# A minibinder against the strand and helix face of acetolactate synthase

A lone histidine, the only one in the target chain, sits midway along a β-strand of acetolactate synthase from Sporolactobacillus. That strand and a neighbouring helix form the site for a 69-residue minibinder. Plausible as they may be, all structures and binding effects described here are computed, not measured.

Target sequence, possibly a single domain of the enzyme: MLRTIVATVSSGSNVLIRMTALMAKSAIRIESLHMQRSNTQENISRISMLVDVENERQTARYVNQLDRLVDVISVADMT

Starting binder: MSDDDYFTIRVSGTEYFVPVDAPGPDEAAERLAERPIPDLEVRFVVSSESSQAAAIRILARVLERVLAR

Here is the predicted structure of the unmutated complex.
């Protein structure tokens, strides 16, 4: 099932590198990723991920893993 | 069995197609390095978990080169 996960992050090279490392280790299918710099908040970016998961439990595990990363301000399933 | 496996990177209206078994997209990395903070969209077209991991490793290399500058 398709879920949309939206993260707000502090802008910087390290958060993207850490997120891609987590994504590469993940057992879930990732369809797309979109990163947009905030026009109104300095050094803030929004990252949207479209993922294909087997169930909502799998989604929650992935969201929790993302939430623990340094420079991730917030993350939620926004489907 | 990685048929037609690739990903795309779109930056400021320009789209690059990257096969998962090829060297990273040097052109995309050079274009991204010209900008202070990219607005980018990545779409994965992969048939397996191993192809996705390969695609993400290439993407990480692109981002690392861009952000090291």
């Amino acid at each position: 099932m398709l879920r949309t996960i939206v993260a707000t992050v502090s802008s910087g090279s390290n958060v993207l590198i850490r997120m891609t490392a987590l994504m590469a280790k993940s057992a879930i299918r990732i369809e797309s990723l979109h990163m947009q710099r905030s026009n109104t908040q300095e050094n803030i970016s929004r990252i949207s991920m479209l993922v294909d998961v087997e169930n909502e439990r799998q989604t929650a595990r992935y969201v929790n893993q993302l939430d623990r990363l340094v420079d991730v301000i917030s993350v939620a399933d926004m489907t | 069995m990685s048929d037609d496996d690739y990903f795309t990177i779109r930056v400021s209206g320009t789209e690059y197609f990257v096969p998962v078994d090829a060297p990273g997209p040097d052109e995309a990395a050079e274009r991204l390095a010209e900008r202070p903070i990219p607005d980018l969209e990545v779409r994965f077209v992969v048939s397996s978990e191993s192809s996705q991991a390969a695609a993400i490793r290439i993407l990480a290399r692109v981002l690392e080169r861009v952000l090291a500058r």

The binder's third strand pairs with the target strand, with backbone hydrogen bonds from Leu40, Val42 and Phe44 to target Met35, Leu33 and Glu31, respectively. On the binder's second helix, Gln52 hydrogen-bonds to the backbone of target Ile28 and Ile30, Ile56 rests against target Thr20, Met23 and Ala24, and Leu63 and Leu67 cover target Leu16.

All mutations are in the binder. Each variant is made from and compared with the current lead, the best design so far.

## The paired strands

Predicted binding under Leu40→Trp, Phe44→Tyr and Leu67→Gln is severely impaired. The original side chains lie against target Met35, Ile30 and Leu16, respectively, whereas the variant cannot be placed reliably on the target. Extra bulk or polarity may suit these hydrophobic contacts poorly, but no single mutation can be blamed.

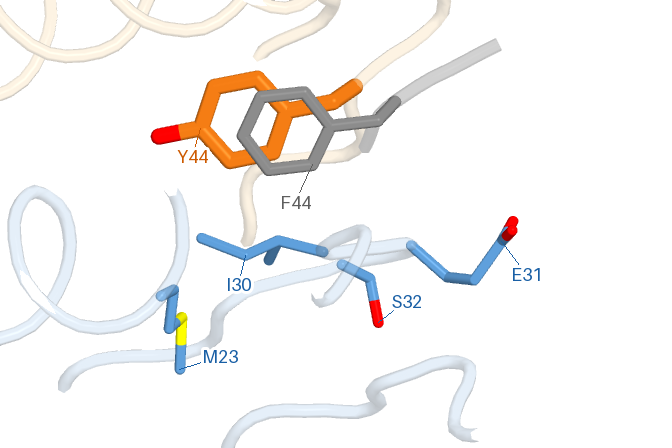
Binder Phe44→Tyr, with the old side chain gray and the new one orange, is shown beside target Met23, Ile30, Glu31 and Ser32 in blue. Here and below, any dashes link polar atoms that lie close in one sampled model; the description keeps to bonds found in a majority of the models.

Glu41→Arg with Arg43→His counts as neutral for predicted binding. Both original residues only graze the target strand, while Arg41 lies against target His34 and His43 against target Ser32. The closer contact brings no evident net benefit, and the starting design remains the current lead.

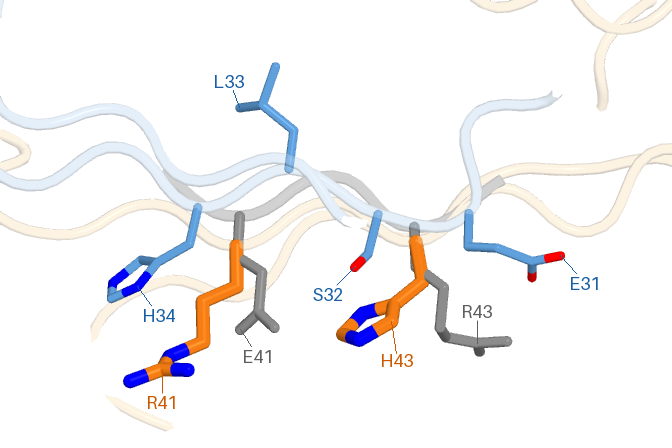
Binder Glu41→Arg and Arg43→His are shown with target Glu31, Ser32, Leu33 and His34.

## The start of the target helix

For Glu64→Ile, the computed verdict is beneficial. The glutamate, on the binder's second helix, has no consistent partner, but isoleucine settles against target Ser13 and Ile17. Binder Ala53 also gains contact with target Ala24. A branched hydrocarbon probably covers the target's isoleucine better than a carboxylate can. This variant becomes the current lead.

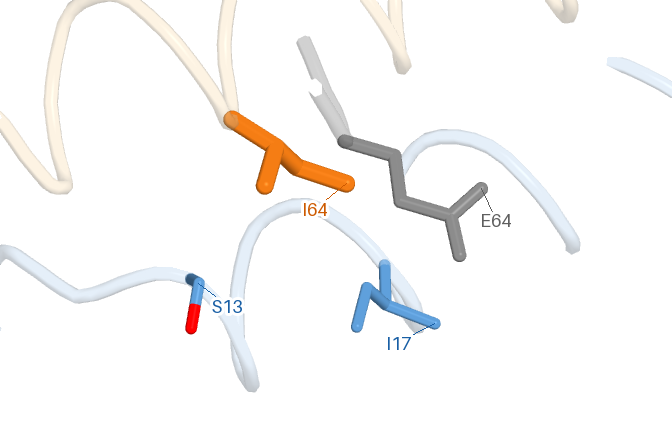
Binder Glu64→Ile is shown with target Ser13 and Ile17.

## The target strand and the loop before it

If the binder undergoes Leu40→Asp, Glu41→Asp and Arg43→Ile, its complex is expected to form far less readily. In the current lead, Leu40 pairs with the backbone of target Met35, and the other two residues brush the target strand. The variant has no dependable bound arrangement. Aspartate is a poor strand former, so introducing it at adjacent positions may undermine the pairing.

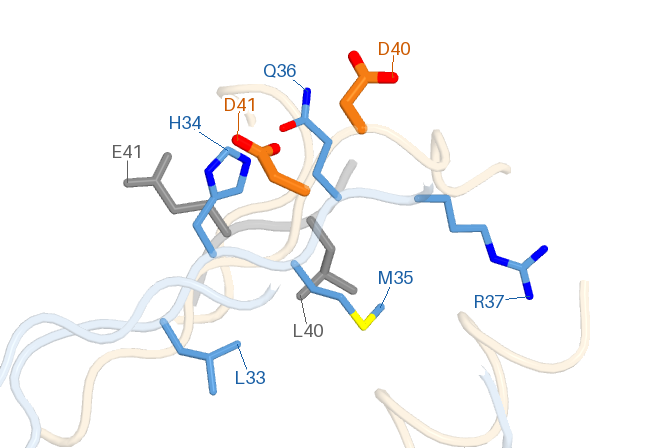
Binder Leu40→Asp and Glu41→Asp are laid onto the earlier design's pose, beside target Leu33 through Arg37.

Once Leu40→Gln and Val46→Arg are introduced, the design becomes a much weaker binder in the prediction. The original residues make backbone hydrogen bonds to target Met35 and Arg29, respectively, and the new contacts are too uncertain to describe. A polar group near methionine, or repulsion between arginines, could contribute.

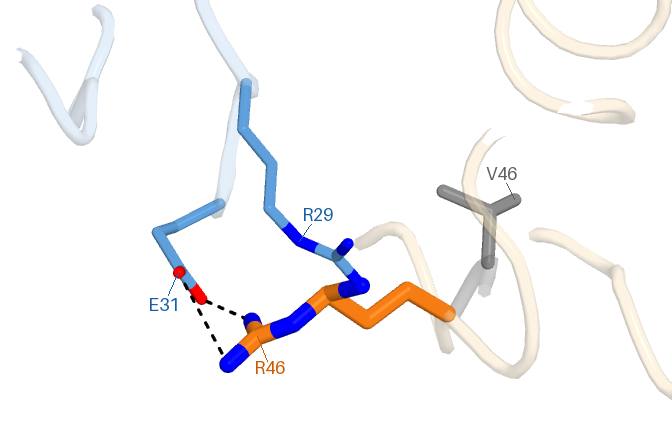
Binder Val46→Arg is shown with target Arg29 and Glu31.

Modelled binding under Glu49→Ile is preserved. Glu49, early in the binder's second helix, skims target loop residues Ser26 and Ala27. Isoleucine also approaches target Ile28 and Arg29, but just as loosely, and probably buries too little surface to matter. The mutation is not kept.

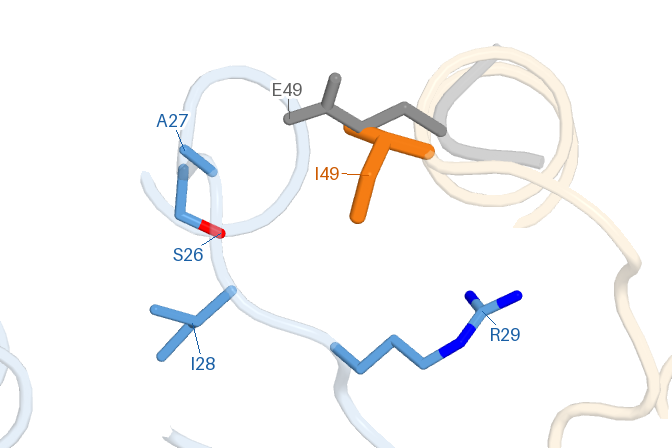
Binder Glu49→Ile is shown with target Ser26, Ala27, Ile28 and Arg29.

## The strand ends and the middle of the helix

The combination of Pro38→Asp, Ala53→Arg and Ile56→Val is a predicted winner for binding. Asp38, in a binder loop, retains proline's backbone hydrogen bond with target Arg37 and adds packing and a salt bridge to it. Arg53 largely gives up alanine's contact with target Ala24, while Val56 meets the same helix residues as isoleucine.

Elsewhere, binder Phe44 gains target Met23, binder Leu59 replaces Ala60 against target Thr20, binder Leu67 shifts from target Leu16 to Ser13, and binder Val42 loses its packing against target Leu33. The new charge pair is an attractive explanation, but its effect is not isolated. All three mutations are carried forward.

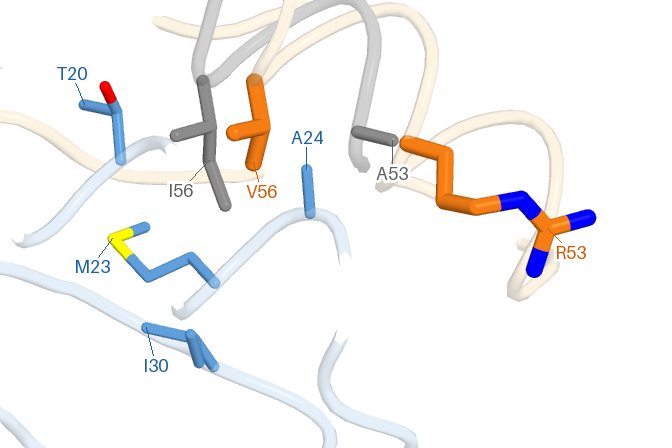
Binder Ile56→Val and Ala53→Arg are shown with target Thr20, Met23, Ala24 and Ile30.

For Leu40→His, Glu49→Asn and Gln52→Leu, the computed verdict is strongly detrimental. No trustworthy complex emerges. Leucine lacks the amide with which Gln52 bonds to the backbone of target Ile28 and Ile30, and histidine brings a polar ring to the position opposite target Met35. Either seems a likelier cause than the change at the loosely engaged Glu49.

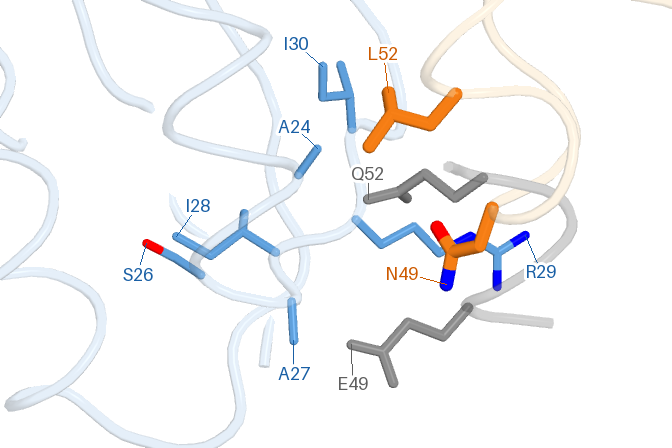
Binder Gln52→Leu and Glu49→Asn are shown with target Ala24 and Ser26 through Ile30.

If the binder undergoes Leu40→Asn, Val46→Tyr and Ala60→Leu, the complex is predicted to form far less readily. Leu40 and Val46 hold opposite ends of the strand pairing, and Ala60 lightly touches target Thr20. The variant's placement is unresolved. Asparagine's polarity and weak preference for strands may be responsible, although the two enlarged side chains could also interfere.

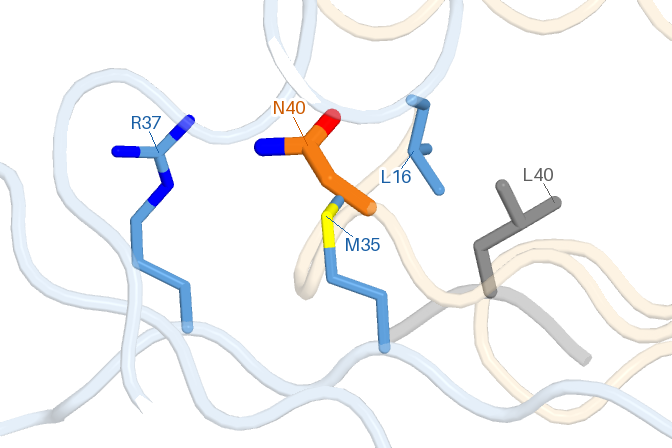
Binder Leu40→Asn is laid onto the earlier design's pose, beside target Leu16, Met35 and Arg37.

Once Val56→Tyr is introduced, the design is expected to bind neither more tightly nor more weakly. Tyrosine keeps valine's contacts with target Met23 and Ala24, trades target Thr20 for Ile30, and hydrogen-bonds to the backbone of target Ile28 and Ile30. Binder Ala60 picks up target Thr20, but binder Gln52 loses its bond to target Ile30. These exchanges may cancel, and Val56 stays.

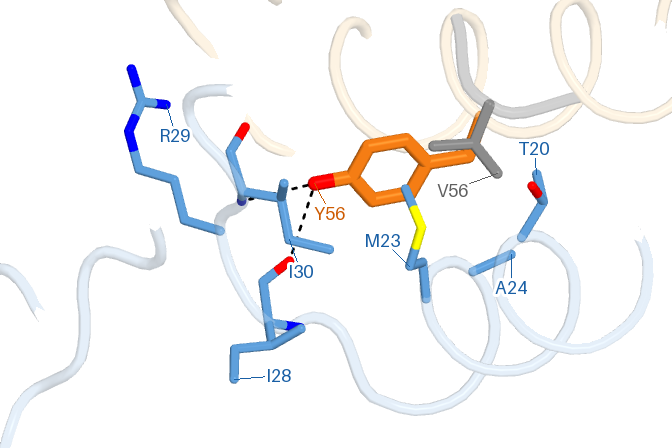
Binder Val56→Tyr is shown with target Thr20, Met23, Ala24 and Ile28 through Ile30.

## Around target Met35

Predicted binding under Leu40→Val is preserved. Valine maintains the backbone pairing with target Met35, although binder Val46 loses its hydrogen bond to target Arg29. A smaller hydrophobic residue that favors strands appears adequate here, and the current lead is unchanged.

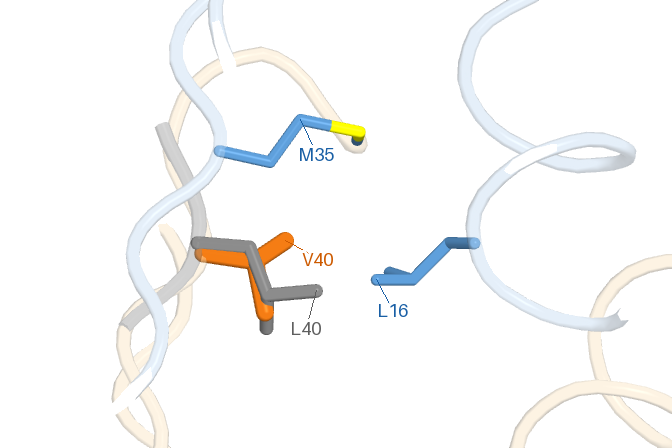
Binder Leu40→Val is shown with target Leu16 and Met35.

Leu40→Phe, Arg43→Lys and Val56→Ala together count as neutral for modelled binding. Phe40 keeps the backbone pairing and adds packing against target Leu33 and Met35, while Lys43 stays as peripheral as arginine. Ala56 retains target Met23 and Ala24 but loses Thr20, and binder Leu67 loses target Ile17. Gains along the strand may offset losses along the helix. None of these mutations is kept.

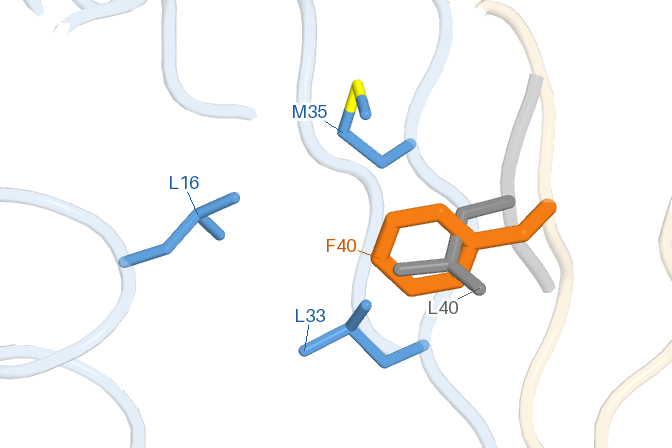
Binder Leu40→Phe is shown with target Leu16, Leu33 and Met35.

## The edges of the interface

For Val46→Gln with Leu67→Ser, the computed verdict is strongly detrimental. Gln46 preserves the backbone hydrogen bond to target Arg29. Leu67 sits against target Ser13 and Ile17, whereas serine scarcely reaches them or target Asn14. Lost hydrophobic cover is the more visible explanation, though a cost at position 46 cannot be excluded. A new bond from binder Arg53 to the backbone of target Ala24 does not compensate.

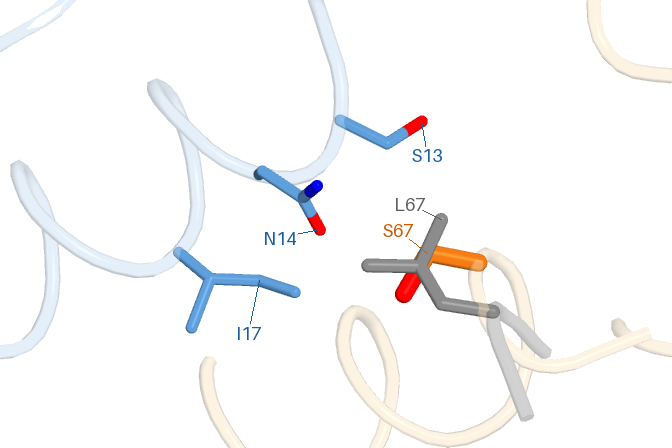
Binder Leu67→Ser is shown with target Ser13, Asn14 and Ile17.

If the binder undergoes Glu49→Asp, the complex is expected to form about as readily. Where glutamate only skims the target loop, aspartate makes a salt bridge with target Arg29. However, the bridge between binder Asp38 and target Arg37 disappears, perhaps cancelling the gain. Glu49 stays.

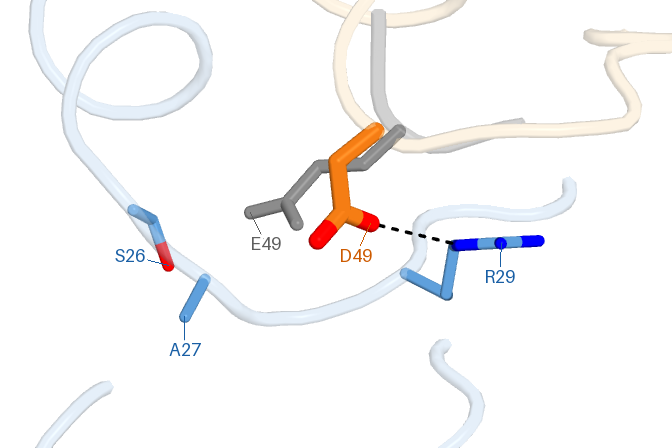
Binder Glu49→Asp is shown with target Ser26, Ala27 and Arg29.

## Target His34 and Met35

Once Leu40→Ile is introduced, the design becomes a tighter binder in the prediction. Isoleucine keeps the backbone bond with target Met35 and adds packing against it, although binder Gln52 loses its packing against target Arg29. Isoleucine may combine valine's preference for strands with greater hydrophobic reach. This variant becomes the current lead.

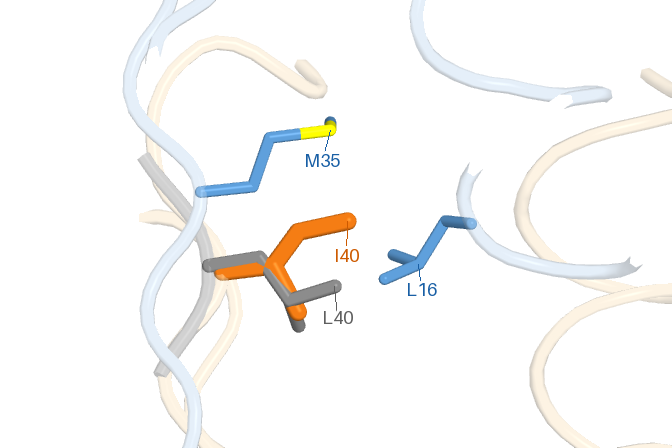
Binder Leu40→Ile is shown with target Leu16 and Met35.

Predicted binding under Thr14→Val and Glu41→Arg is improved, and both are carried forward. Glu41 already rests against target His34, and arginine adds a hydrogen bond to it, while binder Asp39 loses its packing there. Position 14, on the binder's second strand, has no stable target contact before or after. The new bond may help, but Arg41 was neutral alongside His43 earlier, and Val14 could act through the binder's fold, so the credit remains undivided.

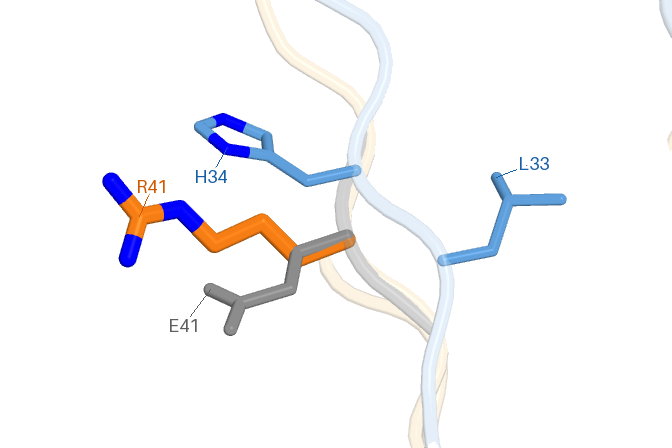
Binder Glu41→Arg is shown with target Leu33 and His34.

## Around target Thr20 and along the strand

Val56→Ile counts as neutral for predicted binding. Both side chains lie against target Thr20, Met23 and Ala24, so the extra carbon finds no new partner, and valine stays. This suggests that the earlier Ile56→Val mutation contributed little to the gain it accompanied.

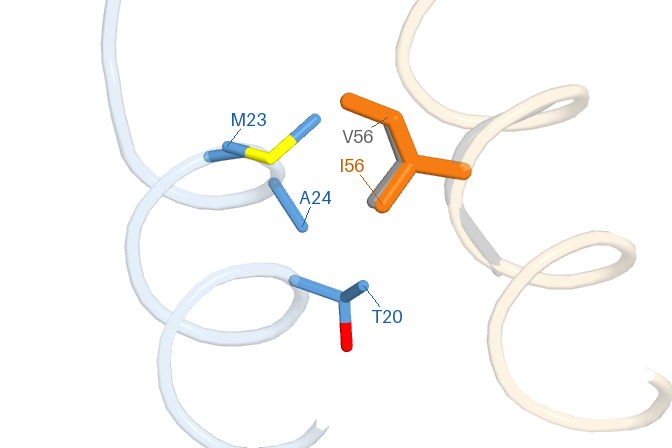
Binder Val56→Ile is shown with target Thr20, Met23 and Ala24.

For Arg41→Lys, Glu49→Asp and Ala60→Leu, the computed verdict is detrimental. Lysine still touches target His34 but lacks arginine's hydrogen bond. Asp49 again pairs with target Arg29, and Leu60 spreads over target Ile17, Thr20 and Ala21, where alanine only grazed Thr20. Binder Leu63 gains target Thr20 as Val56 loses it, and binder Val46 loses its bond to target Arg29. The lost hydrogen bonds, or crowding between the helices, may outweigh the added contacts.

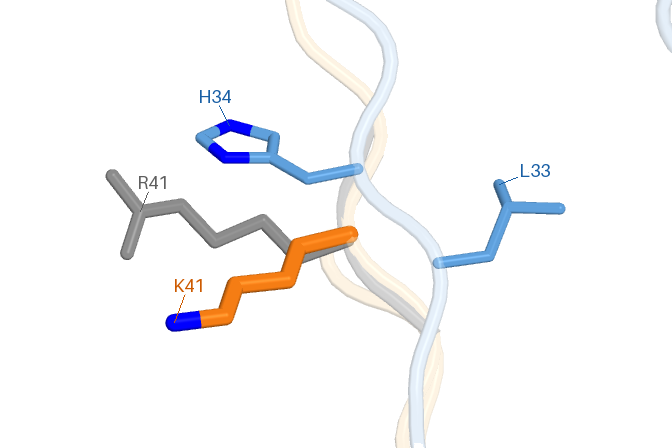
Binder Arg41→Lys is shown with target Leu33 and His34.

If the binder undergoes Ala60→Arg, the complex is predicted to form about as readily. Arginine replaces a faint contact with target Thr20 with a hydrogen bond to the backbone of target Ile17, and binder Val42 gains packing against target Leu33. The contacts do not explain the lack of benefit. Ala60 stays.

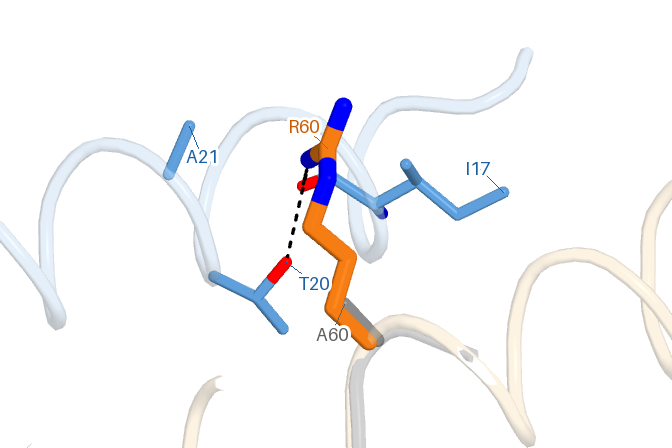
Binder Ala60→Arg is shown with target Ile17, Thr20 and Ala21.

## The complete interface

The best design overall is: MSDDDYFTIRVSGVEYFVPVDAPGPDEAAERLAERPIDDIRVRFVVSSESSQRAAVRILARVLIRVLAR

It carries Thr14→Val, Pro38→Asp, Leu40→Ile, Glu41→Arg, Ala53→Arg, Ile56→Val and Glu64→Ile. Its predicted binding is far better than that of the starting design, and its interface is modelled with confidence.

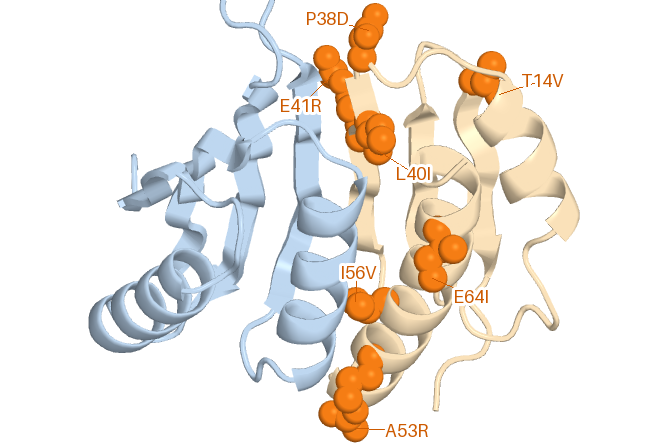
The final complex is shown with the target pale blue, the binder pale orange and the side chains that differ from the start as orange spheres.

Along the strand, the predictions favor backbone hydrogen bonds from binder positions 38, 40, 42, 44 and 46 to the target stretch between Arg37 and Arg29. Isoleucine is preferred at position 40, opposite target Met35, with leucine, valine and apparently phenylalanine tolerated. Asp38 beside target Arg37 and Arg41 beside target His34 supply complementary polar contacts, though each brought a gain only in company with other mutations.

Across the rest of the site, the predictions favor hydrophobic cover: binder Phe44 on target Met23 and Ile30, Leu59 on target Thr20, Leu63 and Leu67 on target Leu16, and Ile64 on target Ile17. Of these, only Ile64 is tested alone. Binder Gln52 supplies an amide for the target backbone, position 56 accepts valine, isoleucine or tyrosine, and the single mutations at positions 49 and 60 offer no gain.

The changes to avoid are polar residues or tryptophan at binder position 40, polar residues at 67, and replacement of Val46 or Gln52. Each appears only in combination, but always with a large predicted loss.